Client: The target is a DUF3168 domain-containing protein from Ruminococcus: MSVLSKNLFTSIVGMFNEIIPAYFEDAAQDNEPIYCVINSPIRTGITDEDAELIAFYVDVYGNDKLFDNGEDIIDVCDNLRNRLNKSIIKALQLSGHLNFEKETPLQEAEFDINHRRQEWTARVFYYNKEGD

The starting minibinder is: SEKFFKNVKDDIKDFDNFDLAVEFAEHSFENLVNVLKKEGDGERAEKILEEAKKEFEELAEEYKEKGGDDEEVLEEFKEKFMELMKKYIKKLSQ

Folding the sequences together gives this model.
């Protein structure tokens, strides 16, 4: 990943982390009642104007054994979508905003672990000119 | 430059909320300043972009008063924003 791509996903993880604990391509968090993992970033294309098209997953996990306020994973996912859809990515030397695409419930082997996968995209234009 | 302008034009189409469109437009002018400062005429660029921000604030206030979330009003705002961006990109390239 280029330096600009690292800055992109550091900023994206930060945006999710303002709402719930968020991690980049990491393993399960046993002690958190709810968290998300930003997974599988890919570049799906480049536009004629040199913007990069990216897609990634946000895997949201909820542990029913640890919820003490009755918060539903569906409500958390709705909150993530509502707060972050069309949000501007605040990162150095780039322009882009997050687009929510869809959400899919996924099955886990443990009955108390809930898993929903959100699909997100962005069109990102980088301003950083070498030699400036 | 031309690619910056085209990317802003493509992106502004995605906003269906006036407050978000204004936030994006403000971000776009800030990015324009950063691009031009790196190209070596920062004092002139900052002065011109202060003028652009002032004119944009007046535009945003006008369209807020017209009911900015109305679909036709929002689309007119976007058109006026793109005209303003083009004006100042041209002025900065002189």
């Amino acid at each position: 990943m280029s330096v600009l791509s690292k800055n992109l996903f550091t900023s994206i993880v930060g945006m999710f982390n303002e709402i719930i604990p968020a991690y980049f391509e990491d393993a399960a968090q046993d002690n958190e009642p709810i968290y998300c993992v930003i997974n599988s970033p890919i570049r799906t294309g480049i536009t004629d104007e040199d913007a990069e098209l990216i897609a990634f997953y946000v895997d949201v996990y909820g542990n029913d054994k640890l919820f003490d306020n009755g918060e539903d994973i569906i409500d958390v996912c709705d909150n993530l979508r509502n707060r972050l859809n069309k949000s501007i990515i605040k990162a150095l030397q780039l322009s882009g905003h997050l687009n929510f695409e869809k959400e899919t419930p996924l099955q886990e082997a443990e009955f108390d672990i809930n898993h929903r996968r959100q699909e997100w995209t962005a069109r990102v234009f980088y301003y950083n000119k070498e030699g400036d | 430059s031309e690619k910056f302008f085209k990317n802003v034009k493509d992106d502004i189409k995605d906003f269906d909320n006036f407050d978000l469109a204004v936030e994006f437009a403000e971000h776009s002018f800030e990015n324009l300043v950063n691009v031009l400062k790196k190209e070596g005429d920062g004092e002139r660029a900052e002065k011109i972009l202060e003028e652009a921000k002032k004119e944009f604030e007046e535009l945003a206030e006008e369209y807020k008063e017209k009911g900015g979330d109305d679909e036709e009003v929002l689309e007119e705002f976007k058109e006026k924003f793109m005209e303003l961006m083009k004006k100042y990109i041209k002025k900065l390239s002189q």

Consultant: None of these binders has been made or assayed, so every structure and outcome here is a prediction.

Client: What does V35I do in the binder's second helix?

Consultant: It ranks level with the starting design, which remains the template. Valine and isoleucine both rest against the target's Y127, and the extra carbon brings no apparent benefit.

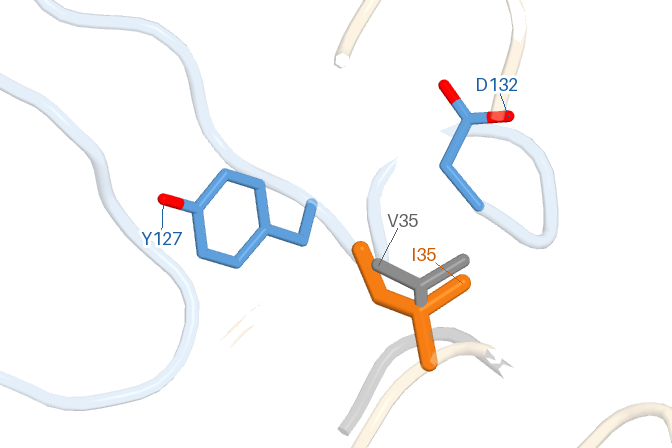
V35I beside the target's Y127 and D132, with the old side chain gray, the new one orange and target residues blue. These views use one predicted model apiece and draw its polar contacts as dashes; the text follows the consensus of the predictions, so the two can differ.

Client: How about E23R, in the same helix?

Consultant: That candidate scores far below the template and is dropped. The glutamate lies against the target's I88 and forms a salt bridge with its K90. With arginine, the binder cannot be placed reliably, plausibly because a positive charge now faces that lysine.

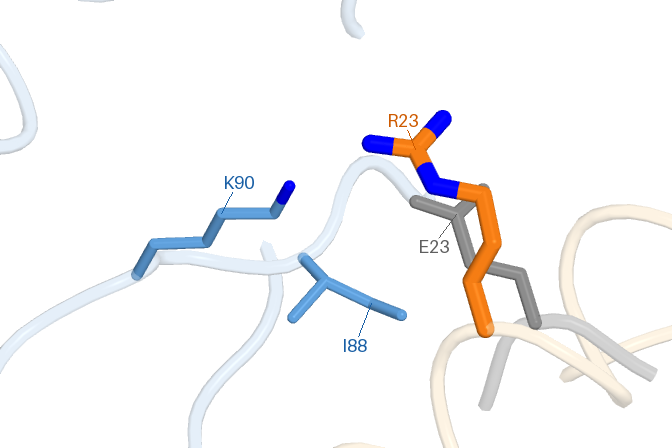
E23R with the target's I88 and K90.

Client: And E23V?

Consultant: It ranks worse, so glutamate stays. Again the binding arrangement is uncertain. Valine could not repel the target's K90, but neither could it pair with it, which suggests that the attraction itself matters.

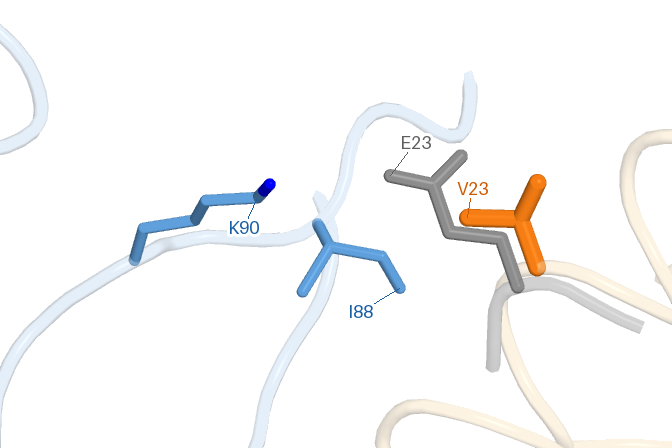
Position 23 in E23V, near the target's I88 and K90.

Client: What happens with K6N, in the first helix?

Consultant: It scores about the same, and the template is unchanged. Lysine touches the target's E49; asparagine keeps that contact and adds a hydrogen bond. The binder's K38 also reaches the target's N128, but these additions bring no net gain.

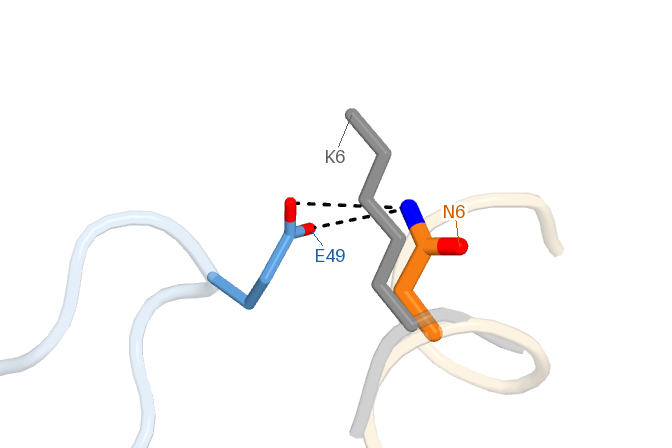
K6N next to the target's E49.

Client: What about N31F, in the second helix?

Consultant: This is expected to be a much weaker binder, and it is set aside. The asparagine sits against the target's Y127 and hydrogen-bonds to it. Phenylalanine is bulkier and cannot make that bond, which may be why no dependable complex emerges.

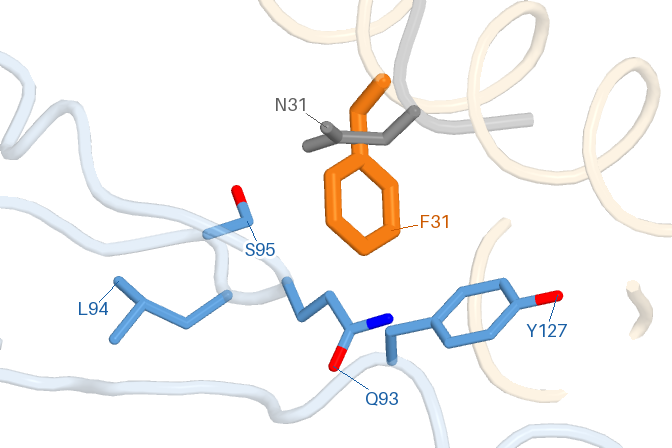
N31F among the target's Q93, L94, S95 and Y127.

Client: How do D14Y, F15H and F24V fare together?

Consultant: They rank far worse, leaving the template as it is. The binder's D14, in the first helix, bonds with the target's H97 and R123. Its F15, in the following loop, touches the target's K86 and H97, and its F24, in the second helix, meets the target's I88. The swaps remove a charge and replace both phenyl rings, and the binder's position becomes unclear. No single swap can be blamed.

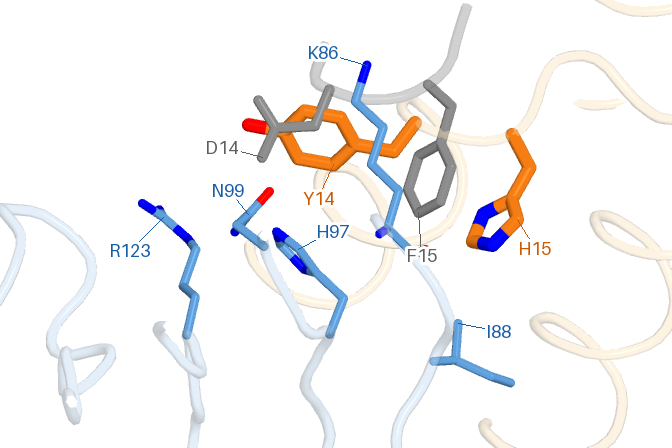
D14Y and F15H with the target's K86, I88, H97, N99 and R123.

Client: And D11E, L20N and V35N?

Consultant: This candidate ranks better and becomes the template. In the first helix, the longer E11 keeps aspartate's salt bridge to the target's R123 and adds a hydrogen bond to its H97. In the second, N20 grazes the target's K86 and I88, where leucine only brushed K86. The binder's N35 gives up valine's contact with the target's Y127 for a hydrogen bond to its Q93.

Elsewhere, the binder's D14 switches its salt bridge from the target's R123 to K86. The binder's V8 and F24 gain contact with the target's F125 and S95, respectively, while its K3 draws away from the target's D50 and F125. Better-placed polar groups may explain the gain, but the credit belongs to the set.

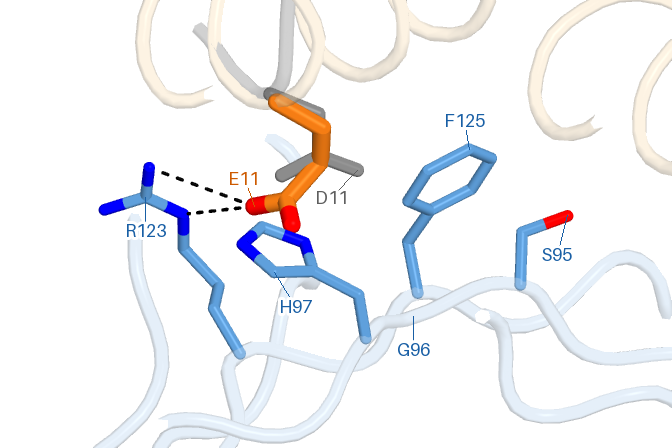
D11E with the target's S95, G96, H97, R123 and F125.

Client: What does E23Y do on that template?

Consultant: It scores below the template and is not kept. Tyrosine still touches the target's I88 but loses the salt bridge to its K90. Nearby, the binder's F24 leaves the target's S95 and G96, and its H27 shifts from the target's A91 to I88. An aromatic ring seems a poor substitute for the charge.

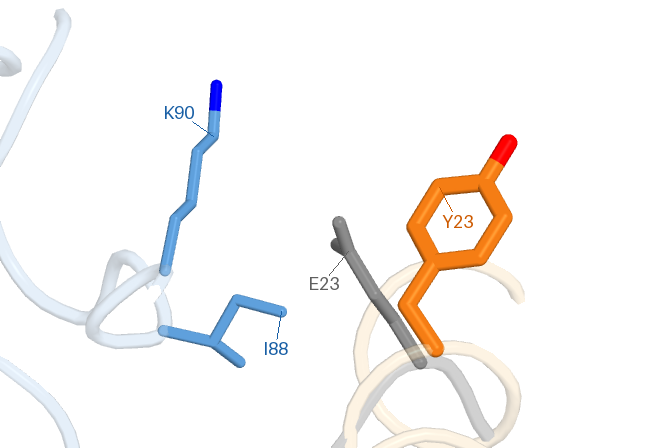
E23Y beside the target's I88 and K90.

Client: How about E23M, F24M and H27N, all in the second helix?

Consultant: A much weaker binder is expected, so none is retained. The binder's M23 touches the target's I88 but has no bridge to K90. Its F24 covers the target's I88, S95, G96 and F125, whereas M24 reaches only I88. Its H27 hydrogen-bonds to the target's backbone at A91 and L94, while N27 merely leans on the target's I88 and K90. The first helix also loses the bond from its N7 to the backbone of the target's E49. Any of the swaps could contribute.

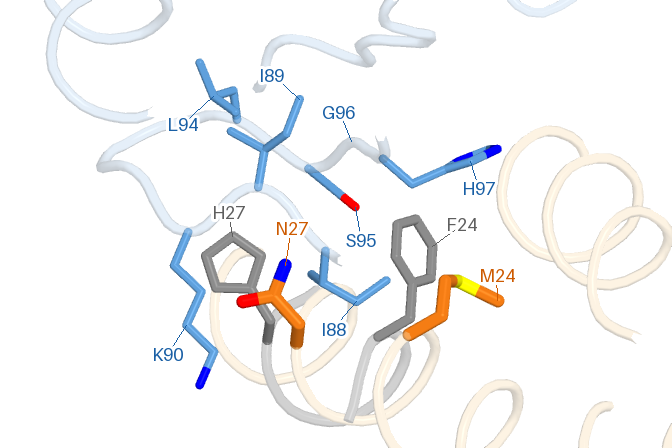
H27N and F24M with the target's I88, I89, K90, L94, S95, G96 and H97.

Client: What comes of N31H?

Consultant: It ranks far worse, and asparagine stays. In this template, the binder's N31 hydrogen-bonds to the target's backbone at A91, Q93 and L94 while touching its Y127. With histidine, the prediction settles on no clear arrangement. The ring is polar, but probably cannot reproduce the amide's bonding geometry.

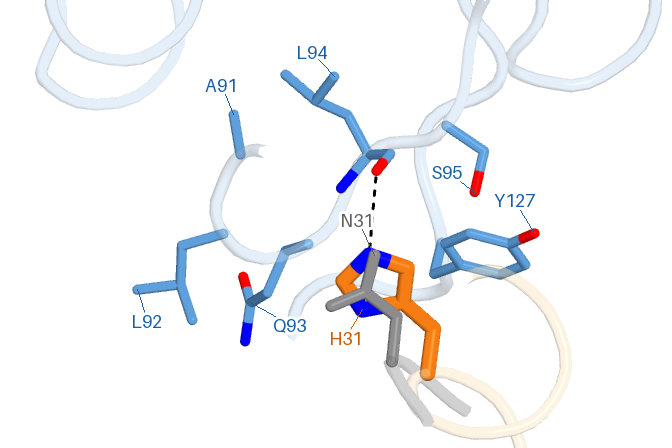
N31H among the target's A91, L92, Q93, L94, S95 and Y127.

Client: And D14E with L32F and K38A?

Consultant: The combination scores far below the template and is discarded, with no trustworthy placement on the target. The binder's D14 pairs with the target's K86 and hydrogen-bonds to its H97; glutamate preserves the charge but extends the reach. In the second helix, L32 and K38 only skim the target's Y127 and Q93, respectively. A misplaced carboxylate or a crowding phenylalanine could be responsible, but the effects cannot be separated.

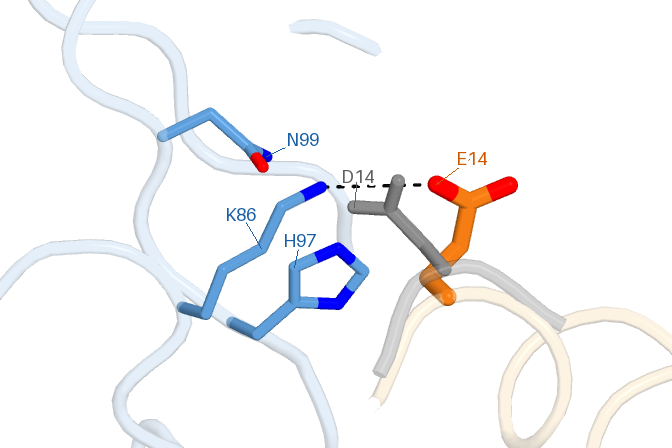
D14E near the target's K86, H97 and N99.

Client: What does E11Q do?

Consultant: It is expected to be a stronger binder, and becomes the template. Glutamine gives up the salt bridge to the target's R123 but still touches that residue and hydrogen-bonds to its H97. It adds a bond to the backbone of H97 and contact with the target's G96, while the binder's D14 gains a hydrogen bond to the target's N99. An amide can both donate and accept hydrogen bonds, which likely suits this site better than a carboxylate does.

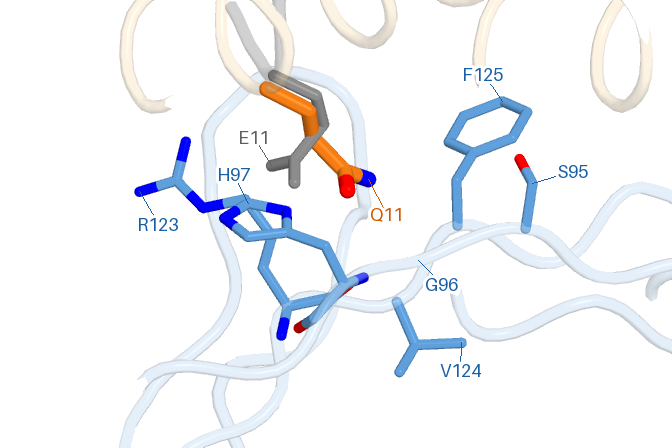
E11Q with the target's S95, G96, H97, R123, V124 and F125.

Client: How do F24R, N31S and N34D fare?

Consultant: They rank far worse and are left behind; the modelled complex is unreliable. Arginine brings charge to where the binder's F24 lies over the target's I88, S95 and G96. Serine may be too short to match the bonds from the binder's N31 to the target's backbone at Q93 and L94. The binder's N34, also in the second helix, has no consistent partner on the target. The first two swaps are likelier causes, though neither is isolated.

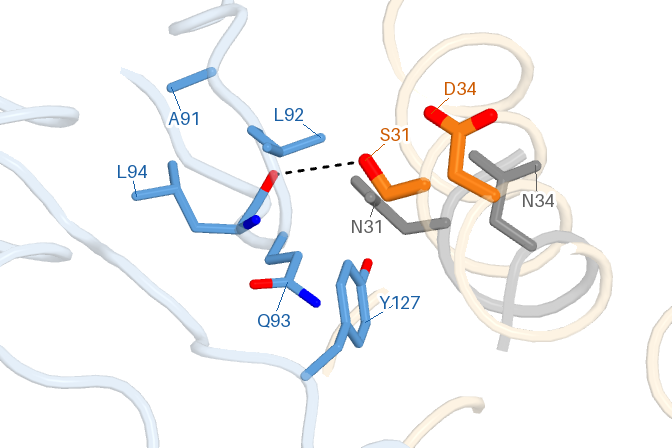
N31S and N34D near the target's A91, L92, Q93, L94 and Y127.

Client: What about K6R?

Consultant: It scores above the template and takes its place. Arginine touches the target's E49 just as lysine does, so the contacts do not explain the gain. Its broader charged group may suit that acidic neighbor, but no new salt bridge appears.

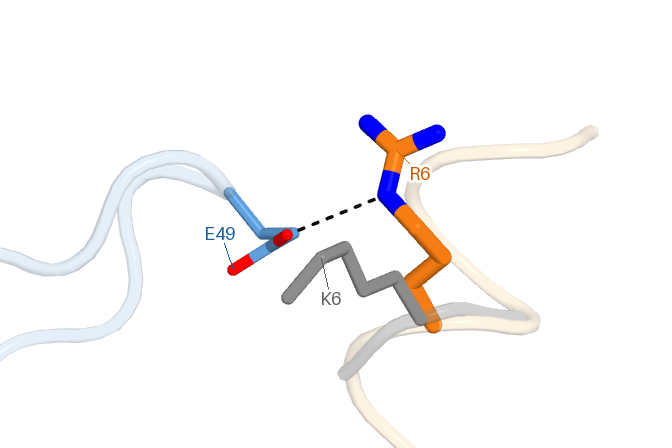
K6R next to the target's E49.

Client: And D70E, in a binder loop?

Consultant: That ranks far worse, so aspartate remains. Neither residue makes lasting contact with the target, yet the first helix shifts. The binder's K3 and R6 leave the target's E49, and its F4 leaves the target's F125, while its D10 picks up a salt bridge to the target's R123. An indirect effect through the binder's fold is possible, but the cause is unclear.

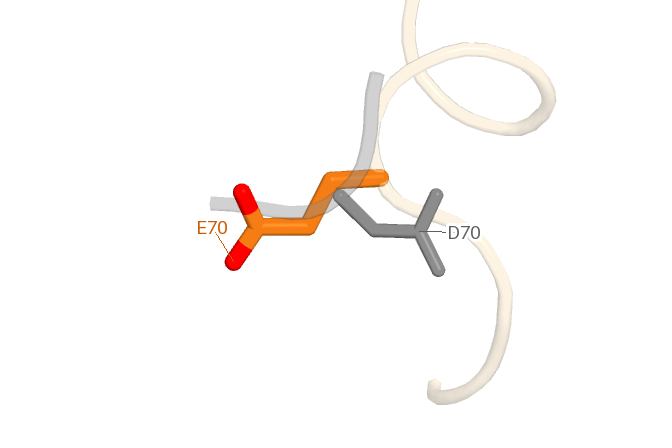
D70E, with no target residue close enough to be drawn.

Client: How about N7G, F15W and N31E?

Consultant: The candidate is expected to be a much weaker binder, has no well-defined position on the target, and is dropped. Glycine removes the side chain of the binder's N7, which bonds to the backbone of the target's E49 and touches its F125. Tryptophan enlarges the ring lying against the target's I88 and H97. Glutamate cannot donate hydrogen bonds to the target's backbone as asparagine can at position 31. Each is a plausible liability, with its share unknown.

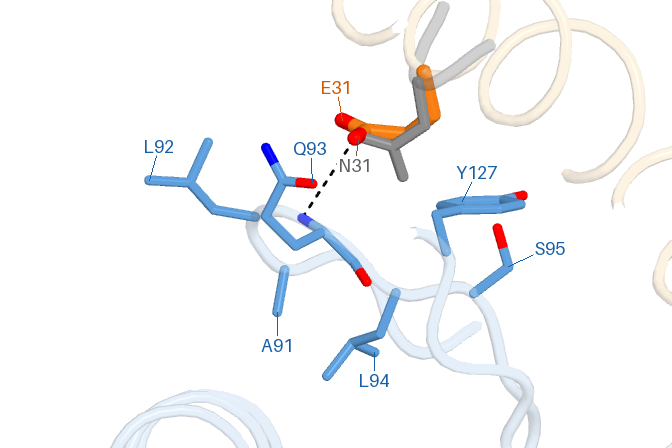
N31E among the target's A91, L92, Q93, L94, S95 and Y127.

Client: What happens with F24L?

Consultant: It scores far below the template, which keeps phenylalanine. The ring spans the target's I88, S95, G96 and F125, while leucine reaches only I88. The binder's K3, R6 and N7 also lose their interactions with the target's E49. Hydrophobicity alone seems insufficient here; the site appears to need a broad, flat side chain.

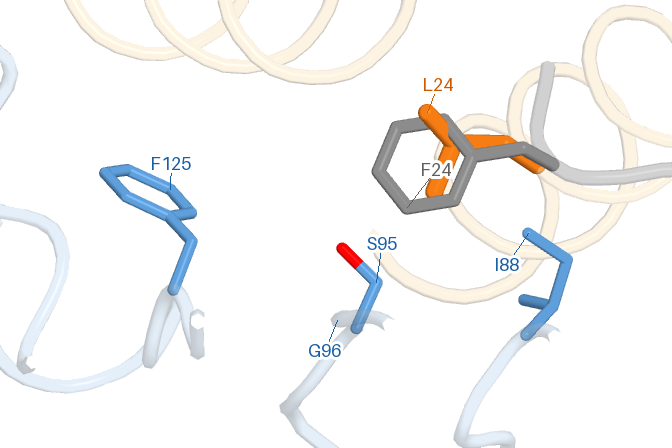
F24L with the target's I88, S95, G96 and F125.

Client: Which design comes out best overall?

Consultant: The template carrying K6R, D11Q, L20N and V35N. It ranks far better than the start, and its interface is predicted with confidence. Its sequence is: SEKFFRNVKDQIKDFDNFDNAVEFAEHSFENLVNNLKKEGDGERAEKILEEAKKEFEELAEEYKEKGGDDEEVLEEFKEKFMELMKKYIKKLSQ

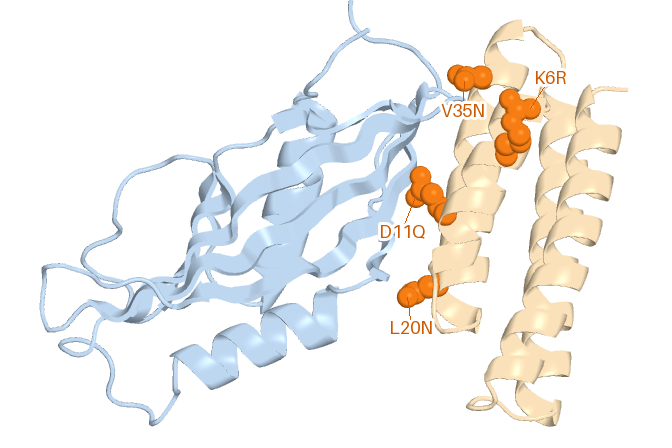
The whole final complex, with the target pale blue, the binder pale orange and side chains that differ from the start as orange spheres.

Client: So what does this target want from a binder?

Consultant: The predictions favor a binder that combines an aromatic core with precisely placed polar groups. In the second helix, they favor phenylalanine at 24 over the target's I88, S95, G96 and F125, glutamate at 23 facing its K90, and asparagine at 31 bonding to its backbone around A91 to L94. Single swaps support all three choices. The binder's H27 also bonds to that stretch of backbone and its N35 to the target's Q93, while its N20 bonds to the backbone of the target's K86, though the value of each is not isolated.

In the first helix, the predictions prefer glutamine at 11, against the target's H97 and R123, and arginine at 6, beside its E49. The binder's N7, D14 and F15 also carry the interface, but change only in combinations, so the case for keeping them is less direct.

The predictions disfavor removing or reversing the charge at binder position 23, shrinking the ring at 24, or replacing the amide at 31 with a ring. They also caution against assuming that a conservative swap away from the interface, such as D70E, is harmless.